The target is coenzyme PQQ synthesis protein D (PqqD) from Beggiatoa, and the binder is a nanobody. The site covers a largely hydrophobic face of β-strands, with an acidic turn on one side and helices on the other.

Target sequence: MTYPNYPKQIAVLSQQIDQEVVLHDPRTGKVYMLNPTASLIWSLCDGAHSTMDIVDTLQAQFRQTPDSLLITVEKTIAELTEYGLIQSAI

Starting nanobody: QVQLQESGGGLVQAGGSLRLSCAASEHFSSIDALGWFRQAPGKEREFVAAIGSGGTLTYYADSVKGRFTISRDNAKRTQYLQMSSLKPEDTAVYYCAAARGIKVLTEPEDYDYWGQGTQVTVSS

Folding the sequences together gives this model.
Amino acid sequence: MTYPNYPKQIAVLSQQIDQEVVLHDPRTGKVYMLNPTASLIWSLCDGAHSTMDIVDTLQAQFRQTPDSLLITVEKTIAELTEYGLIQSAI
Amino acid sequence: QVQLQESGGGLVQAGGSLRLSCAASEHFSSIDALGWFRQAPGKEREFVAAIGSGGTLTYYADSVKGRFTISRDNAKRTQYLQMSSLKPEDTAVYYCAAARGIKVLTEPEDYDYWGQGTQVTVSS
């Protein structure tokens, strides 16, 4: 799996209820549900955060070890990229 | 291992109501989405409704919006599909499904666990 160094979300229609998010991809018509952790990671995929910046930002809010959180963040970004929800790198 | 079992199917007249239940063998805590699909004879399995782990985020196929309501009761390890204003075109085998992780809600291949199905027949 590959993903950009500074992941940036594509333009989507989103609806957040509590800590979950539904994303509507207007290009494909597909609808995705993100659990609370994935929703937070998604919100930081703004093209200005590296994977490590995302880990550092979330580390203060999570009780996971740094290594466990990194695995979670990398896996989540890779899944989002595989679904085409992250912009291609330049 | 999550095992799912549907119940509540049957014969109902057009305009009627029916509630489907789906019981799980394990707690829903590891499940990120619960859904219902249906399959009419000779057709592909199609998405009906889904509900998130929190029990409040819901999504419906356009064909059932305003008529069907999905809900879940985590204490009973059960989800429900309340169907009202039923039409003959709602006739199908209804399947409940469960998914982990980020998933395309409307794609059956994205769901990890499936029930055996329950028949709903709506007479005109």

All structures and outcomes here come from a structural model, so they are plausible predictions that no experiment has checked. Numbering is sequential along each chain, with no antibody scheme.

At the start, the binder's CDR2 hydrogen-bonds to target D18 and E20, and CDR1 reaches target N35. CDR3 pairs backbone to backbone with target V31 and M33 and extends to the helices. Each design is made from, and compared with, the best so far, called the working design.

## Design 1: A33I

A33I, in CDR1, scores above the starting nanobody and becomes the working design. The binder's alanine only grazes target M33, whereas isoleucine rests against it. The larger hydrocarbon side chain probably helps cover this nonpolar methionine.

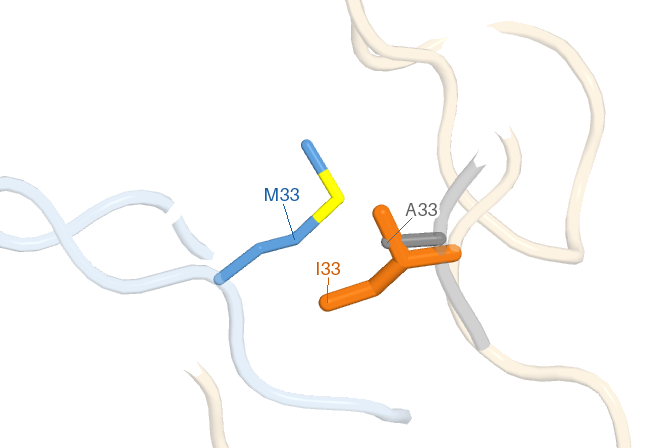
A33I beside target M33, with the old side chain in gray, the new one in orange and the target in blue. The close-ups each come from a single predicted structure, whose polar contacts are dashed; some don't hold up in repeat predictions, and the text doesn't count them.

## Design 2: G52E/Y59D

G52E/Y59D is predicted to destabilize the complex greatly and is dropped. Before the edits, CDR2's G52 lies just within reach of target E20 and M33, and its Y59 leans on target V31. The variant cannot be placed reliably. Charge repulsion near E20 and loss of aromatic packing are both plausible causes.

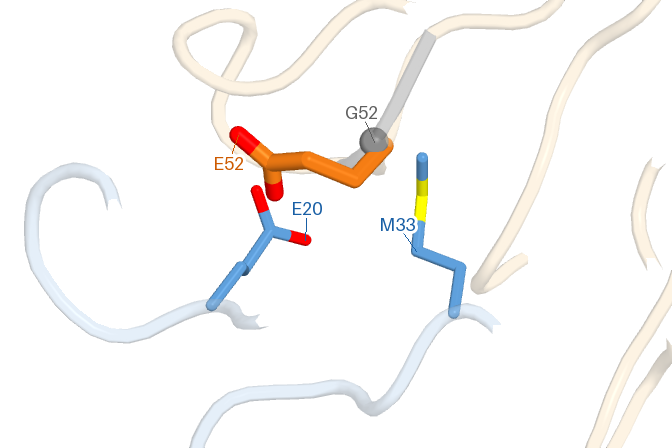
G52E laid onto the earlier design's pose, with target E20 and M33.

## Design 3: S53A/G54S/L57I

S53A/G54S/L57I scores below the working design. Binder A53 keeps a backbone hydrogen bond to target E20 but lacks the hydroxyl that made a second, while S54 trades a backbone bond to E20 for a side-chain one. Binder I57 retains leucine's contacts except target Q15. Altered bonding around E20 may be the cost, though no edit is isolated.

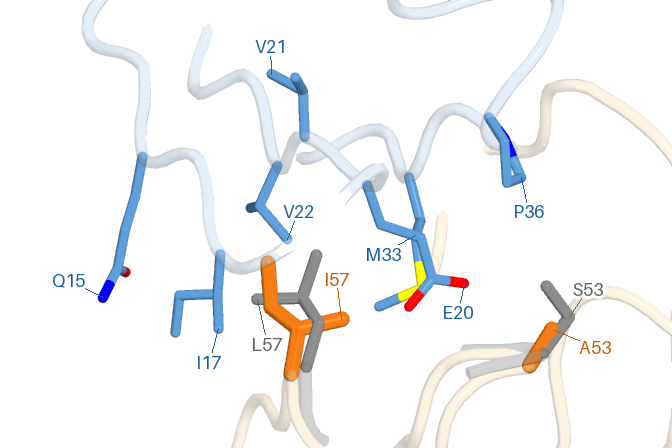
L57I and S53A, with target I17, E20, V22 and M33 among the residues drawn.

## Design 4: G54R/V104P

G54R/V104P is predicted to stabilize the complex, and both edits are kept. In CDR2, R54 preserves the backbone bond to target E20, adds a salt bridge to target D18 and a hydrogen bond to its backbone, and lies against both acids and target P36. A positive side chain suits this acidic turn.

In CDR3, P104 touches target K30, Y32 and Y83 as valine did, and may stiffen the loop. Nearby, binder I102 exchanges target A38 and Y83 for E79, and binder L105 gains target Y32. Either edit could account for the improvement.

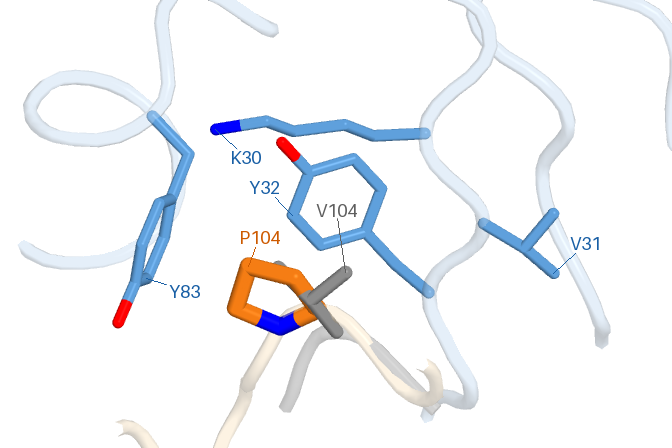
V104P with target K30, V31, Y32 and Y83.

## Design 5: L105Y

L105Y scores far below the working design. Tyrosine at this CDR3 position keeps the backbone bond to target V31 and still meets V31, Y32 and M33, so local contacts don't explain the drop. However, binder R54 loses hydrogen bonds to target D18 and E20, suggesting that the bulkier ring shifts how the nanobody sits.

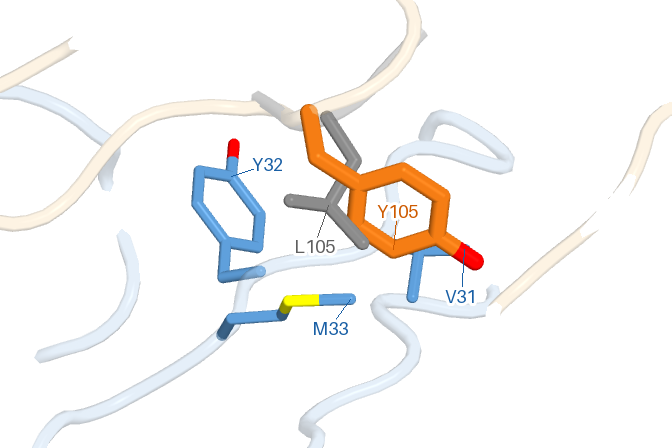
L105Y with target V31, Y32 and M33.

## Design 6: L57I

L57I alone scores about level with the working design and is not adopted. Both isomers cover target I17, E20, V21, V22 and M33, so this patch seems to accept either shape. Binder R54 and T56 lose some contact with target D18 at no evident net cost.

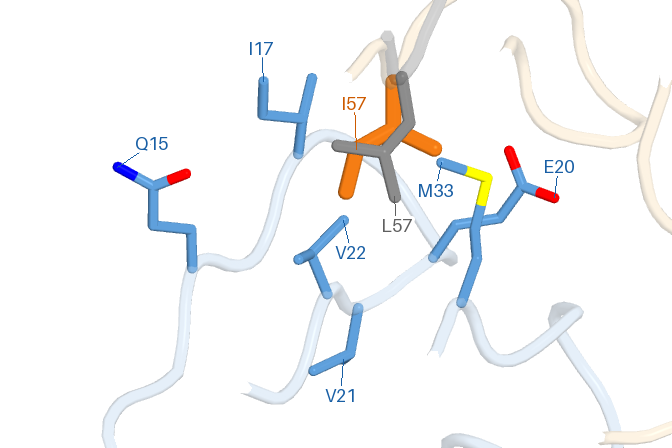
L57I with target Q15, I17, E20, V21, V22 and M33.

## Design 7: R54K/I102R

A large destabilization is predicted for R54K/I102R. Binder K54 merely touches target D18, without arginine's salt bridge or hydrogen bonds. Binder R102 gains a salt bridge to target E79 and a backbone bond to target Y83, but gives up isoleucine's contact with target Y32 and L80. A charge may fit poorly among these nonpolar side chains, although the losses at position 54 could matter as much.

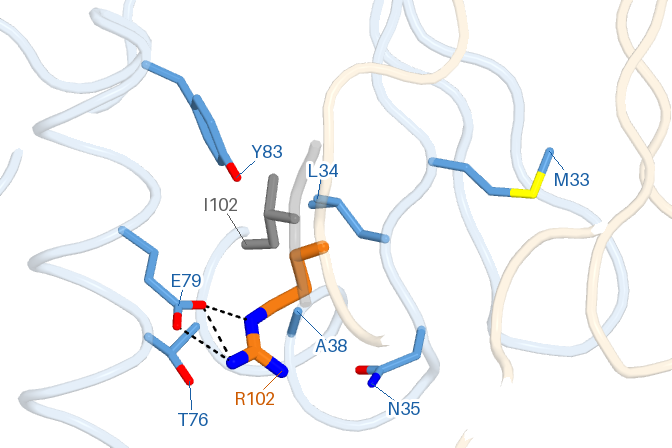
I102R with target residues including L34, A38, E79 and Y83.

## Design 8: I33V/K103N

I33V/K103N scores below the working design and is set aside. Both binder positions go from marginal contact to engaging target M33, valine by packing and asparagine through a backbone bond. Yet CDR3 rearranges: I102 swaps target E79 for A38 and Y83, P104 loses target K30, and L105 loses target Y32. Those losses may outweigh the local gains.

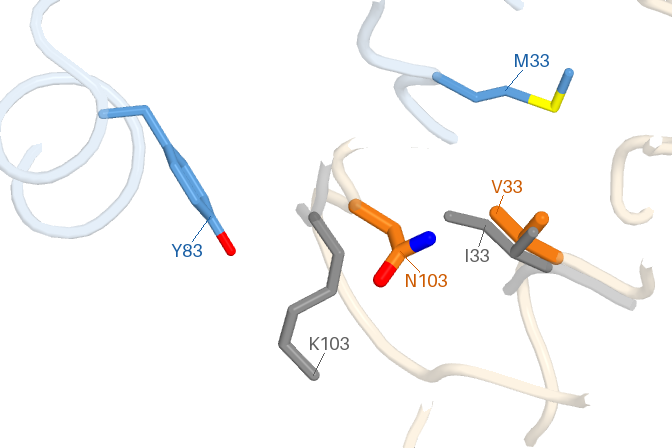
K103N and I33V with target M33 and Y83.

## Design 9: G52N/L105E

G52N/L105E scores far lower than the working design, and no dependable pose emerges. Binder L105 had covered target V31, Y32 and M33, where glutamate would probably pay heavily to bury its charge. Asparagine at binder position 52 may also crowd target E20 and M33, which glycine only brushed.

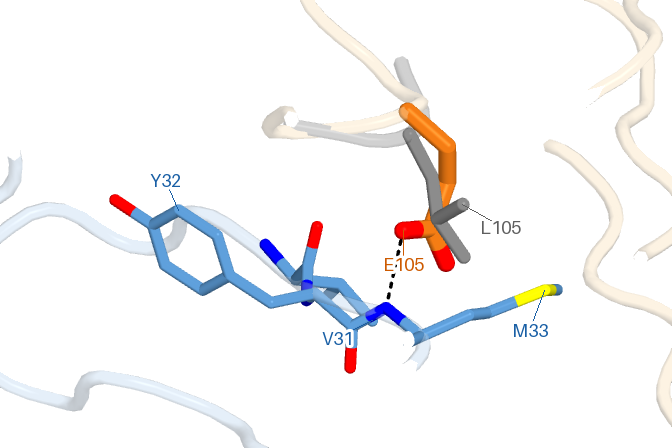
L105E with target V31, Y32 and M33.

## Design 10: G52S/L57I

G52S/L57I scores above the working design and replaces it. Where glycine made little contact, binder S52 hydrogen-bonds to target E20 and nestles against target M33, while binder I57 keeps leucine's partners. Elsewhere, CDR2 gains hydrogen bonds to target I17, Q19 and E20 and loosens from D18.

Since L57I alone was neutral on the same background, serine is the likely source of the gain. It seems small enough to fit while offering the carboxylate a hydroxyl.

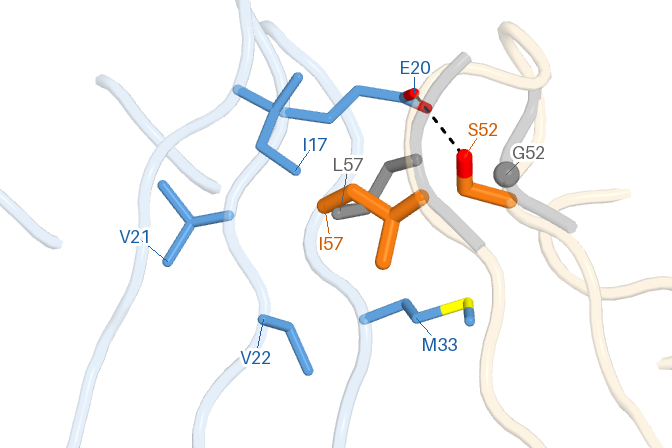
L57I and G52S with target I17, E20, V21, V22 and M33.

## Design 11: S52V/G101S

S52V/G101S is predicted to destabilize the complex severely, and its binding geometry is uncertain. Valine cannot replace binder S52's hydrogen bond to target E20, and its branch needs more room. Binder G101 scarcely reaches target E79, but glycine could be important to the shape of CDR3, so either edit may be responsible.

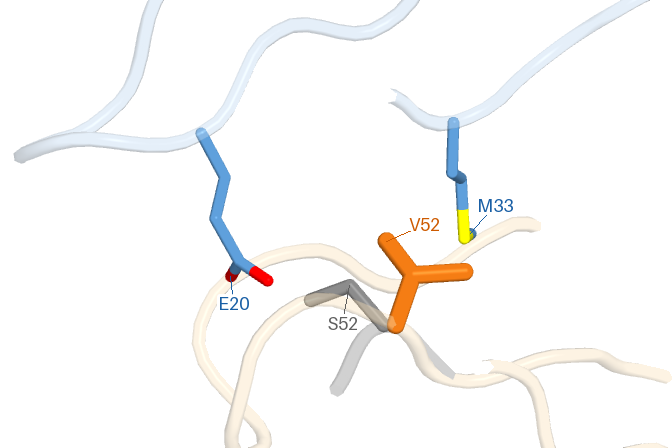
S52V laid onto the earlier design's pose, with target E20 and M33.

## Design 12: L34M/D112A

L34M/D112A leaves predicted stability essentially unchanged and is not carried forward. Neither binder position, 34 in CDR1 or 112 in CDR3, holds a consistent contact with the target before or after, which fits the neutral result.

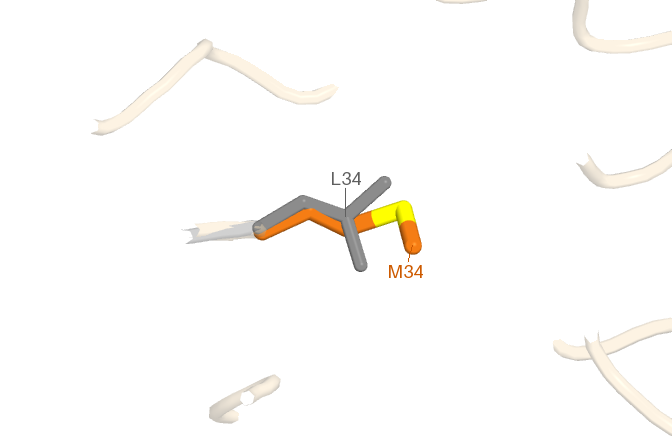
L34M, with no target residue close enough to draw.

## Design 13: T56S

T56S scores about the same as the working design, which stays as it is. Serine keeps threonine's hydrogen bonds to target E20 and the backbone of target I17, losing only the packing against I17. The extra methyl group appears dispensable at this CDR2 position.

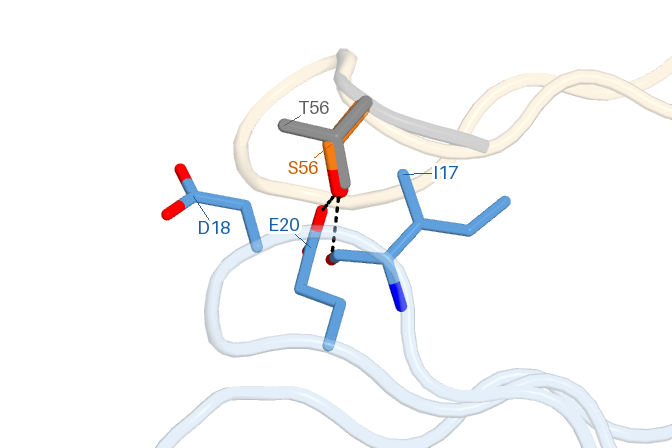
T56S with target I17, D18 and E20.

## Design 14: S53G/T56S/D110S

S53G/T56S/D110S is predicted to stabilize the complex, and all three edits are kept. Binder G53 retains only the backbone bond to target E20, and S56 preserves threonine's contacts. In CDR3, S110 gives up a faint contact with target Y83, while binder E107 gains a salt bridge to target K30.

T56S alone was neutral, pointing to the other edits or the combination. Glycine may ease the CDR2 turn, or removing an acid may help E107 reorient.

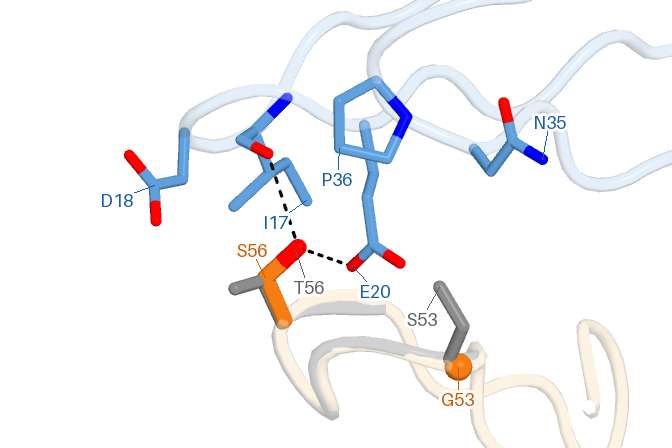
T56S and S53G with target I17, D18, E20, N35 and P36.

## Design 15: S56N

With S56N, the design scores on a par with the working design, so serine stays. Asparagine still touches target I17 and bonds to target E20 through both backbone and side chain. The hydrogen bond to I17's backbone disappears, apparently at little cost.

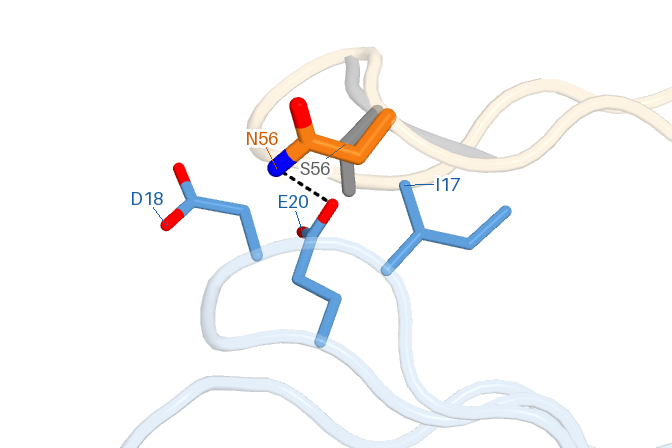
S56N with target I17, D18 and E20.

## Design 16: S56Y/G101M

S56Y/G101M scores far below the working design. Binder Y56 lies against target I17 and D18 but loses serine's side-chain bonds to target E20 and the I17 backbone. Binder M101 presses on target E79, which glycine hardly reached. The added packing presumably fails to repay lost hydrogen bonds, strain in CDR3, or both.

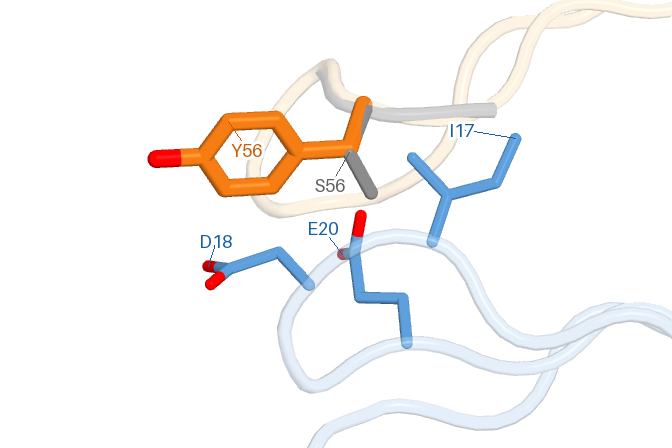
S56Y with target I17, D18 and E20.

## Design 17: D32T/S52N

D32T/S52N is predicted to destabilize the complex sharply. In CDR1, T32 loses aspartate's hydrogen bond to target N35. Binder N52 still bonds to target E20, and R54 gains a salt bridge to it, but the backbone bonds from binder G53 and R54 to E20 vanish, as does the bond from binder S56 to target I17. The larger residue at 52 may distort the loop, though D32T could share the blame.

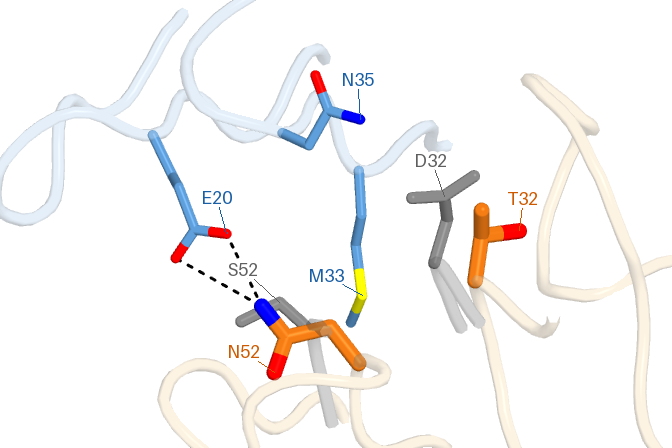
S52N and D32T with target E20, M33 and N35.

## The final design

Design 14 is the best overall and scores far above the starting nanobody. It carries A33I/G52S/S53G/G54R/T56S/L57I/V104P/D110S.

Final sequence: QVQLQESGGGLVQAGGSLRLSCAASEHFSSIDILGWFRQAPGKEREFVAAISGRGSITYYADSVKGRFTISRDNAKRTQYLQMSSLKPEDTAVYYCAAARGIKPLTEPESYDYWGQGTQVTVSS

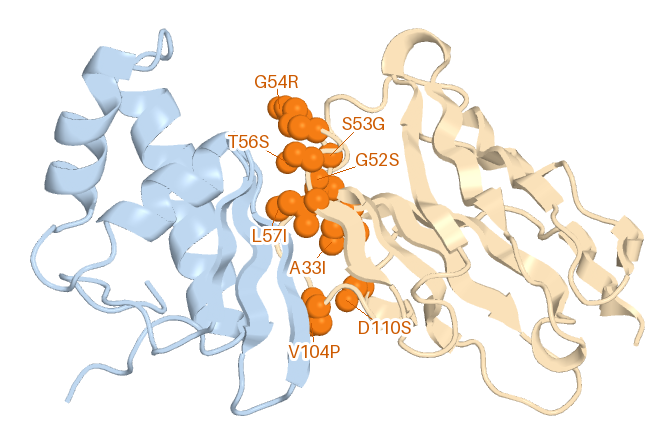
The final complex, with the target in pale blue, the binder in pale orange and side chains that differ from the start as orange spheres.

## What this target wants

The predictions favor a compact CDR2 that surrounds target E20 with hydrogen bonds. That means serine at binder position 52, backbone bonds from G53 and R54, and a small polar residue at 56, where threonine, serine and asparagine perform alike.

Over the target's strands, they favor aliphatic binder side chains: isoleucine at 33, leucine or isoleucine at 57, and leucine at 105, whose backbone pairs with target V31. Binder Y59 covers target H24 and V31, while binder I102 and P104 extend the nonpolar contact toward target L80 and Y83. At the edges, binder D32 bonds to target N35 and binder E107 pairs with target K30.

The clearest thing to avoid in the binder is tyrosine at 105. Residues larger than serine at 52, charges at 59, 102 or 105, a ring at 56, and replacements for D32 or G101 also look risky, although each appears only alongside another edit.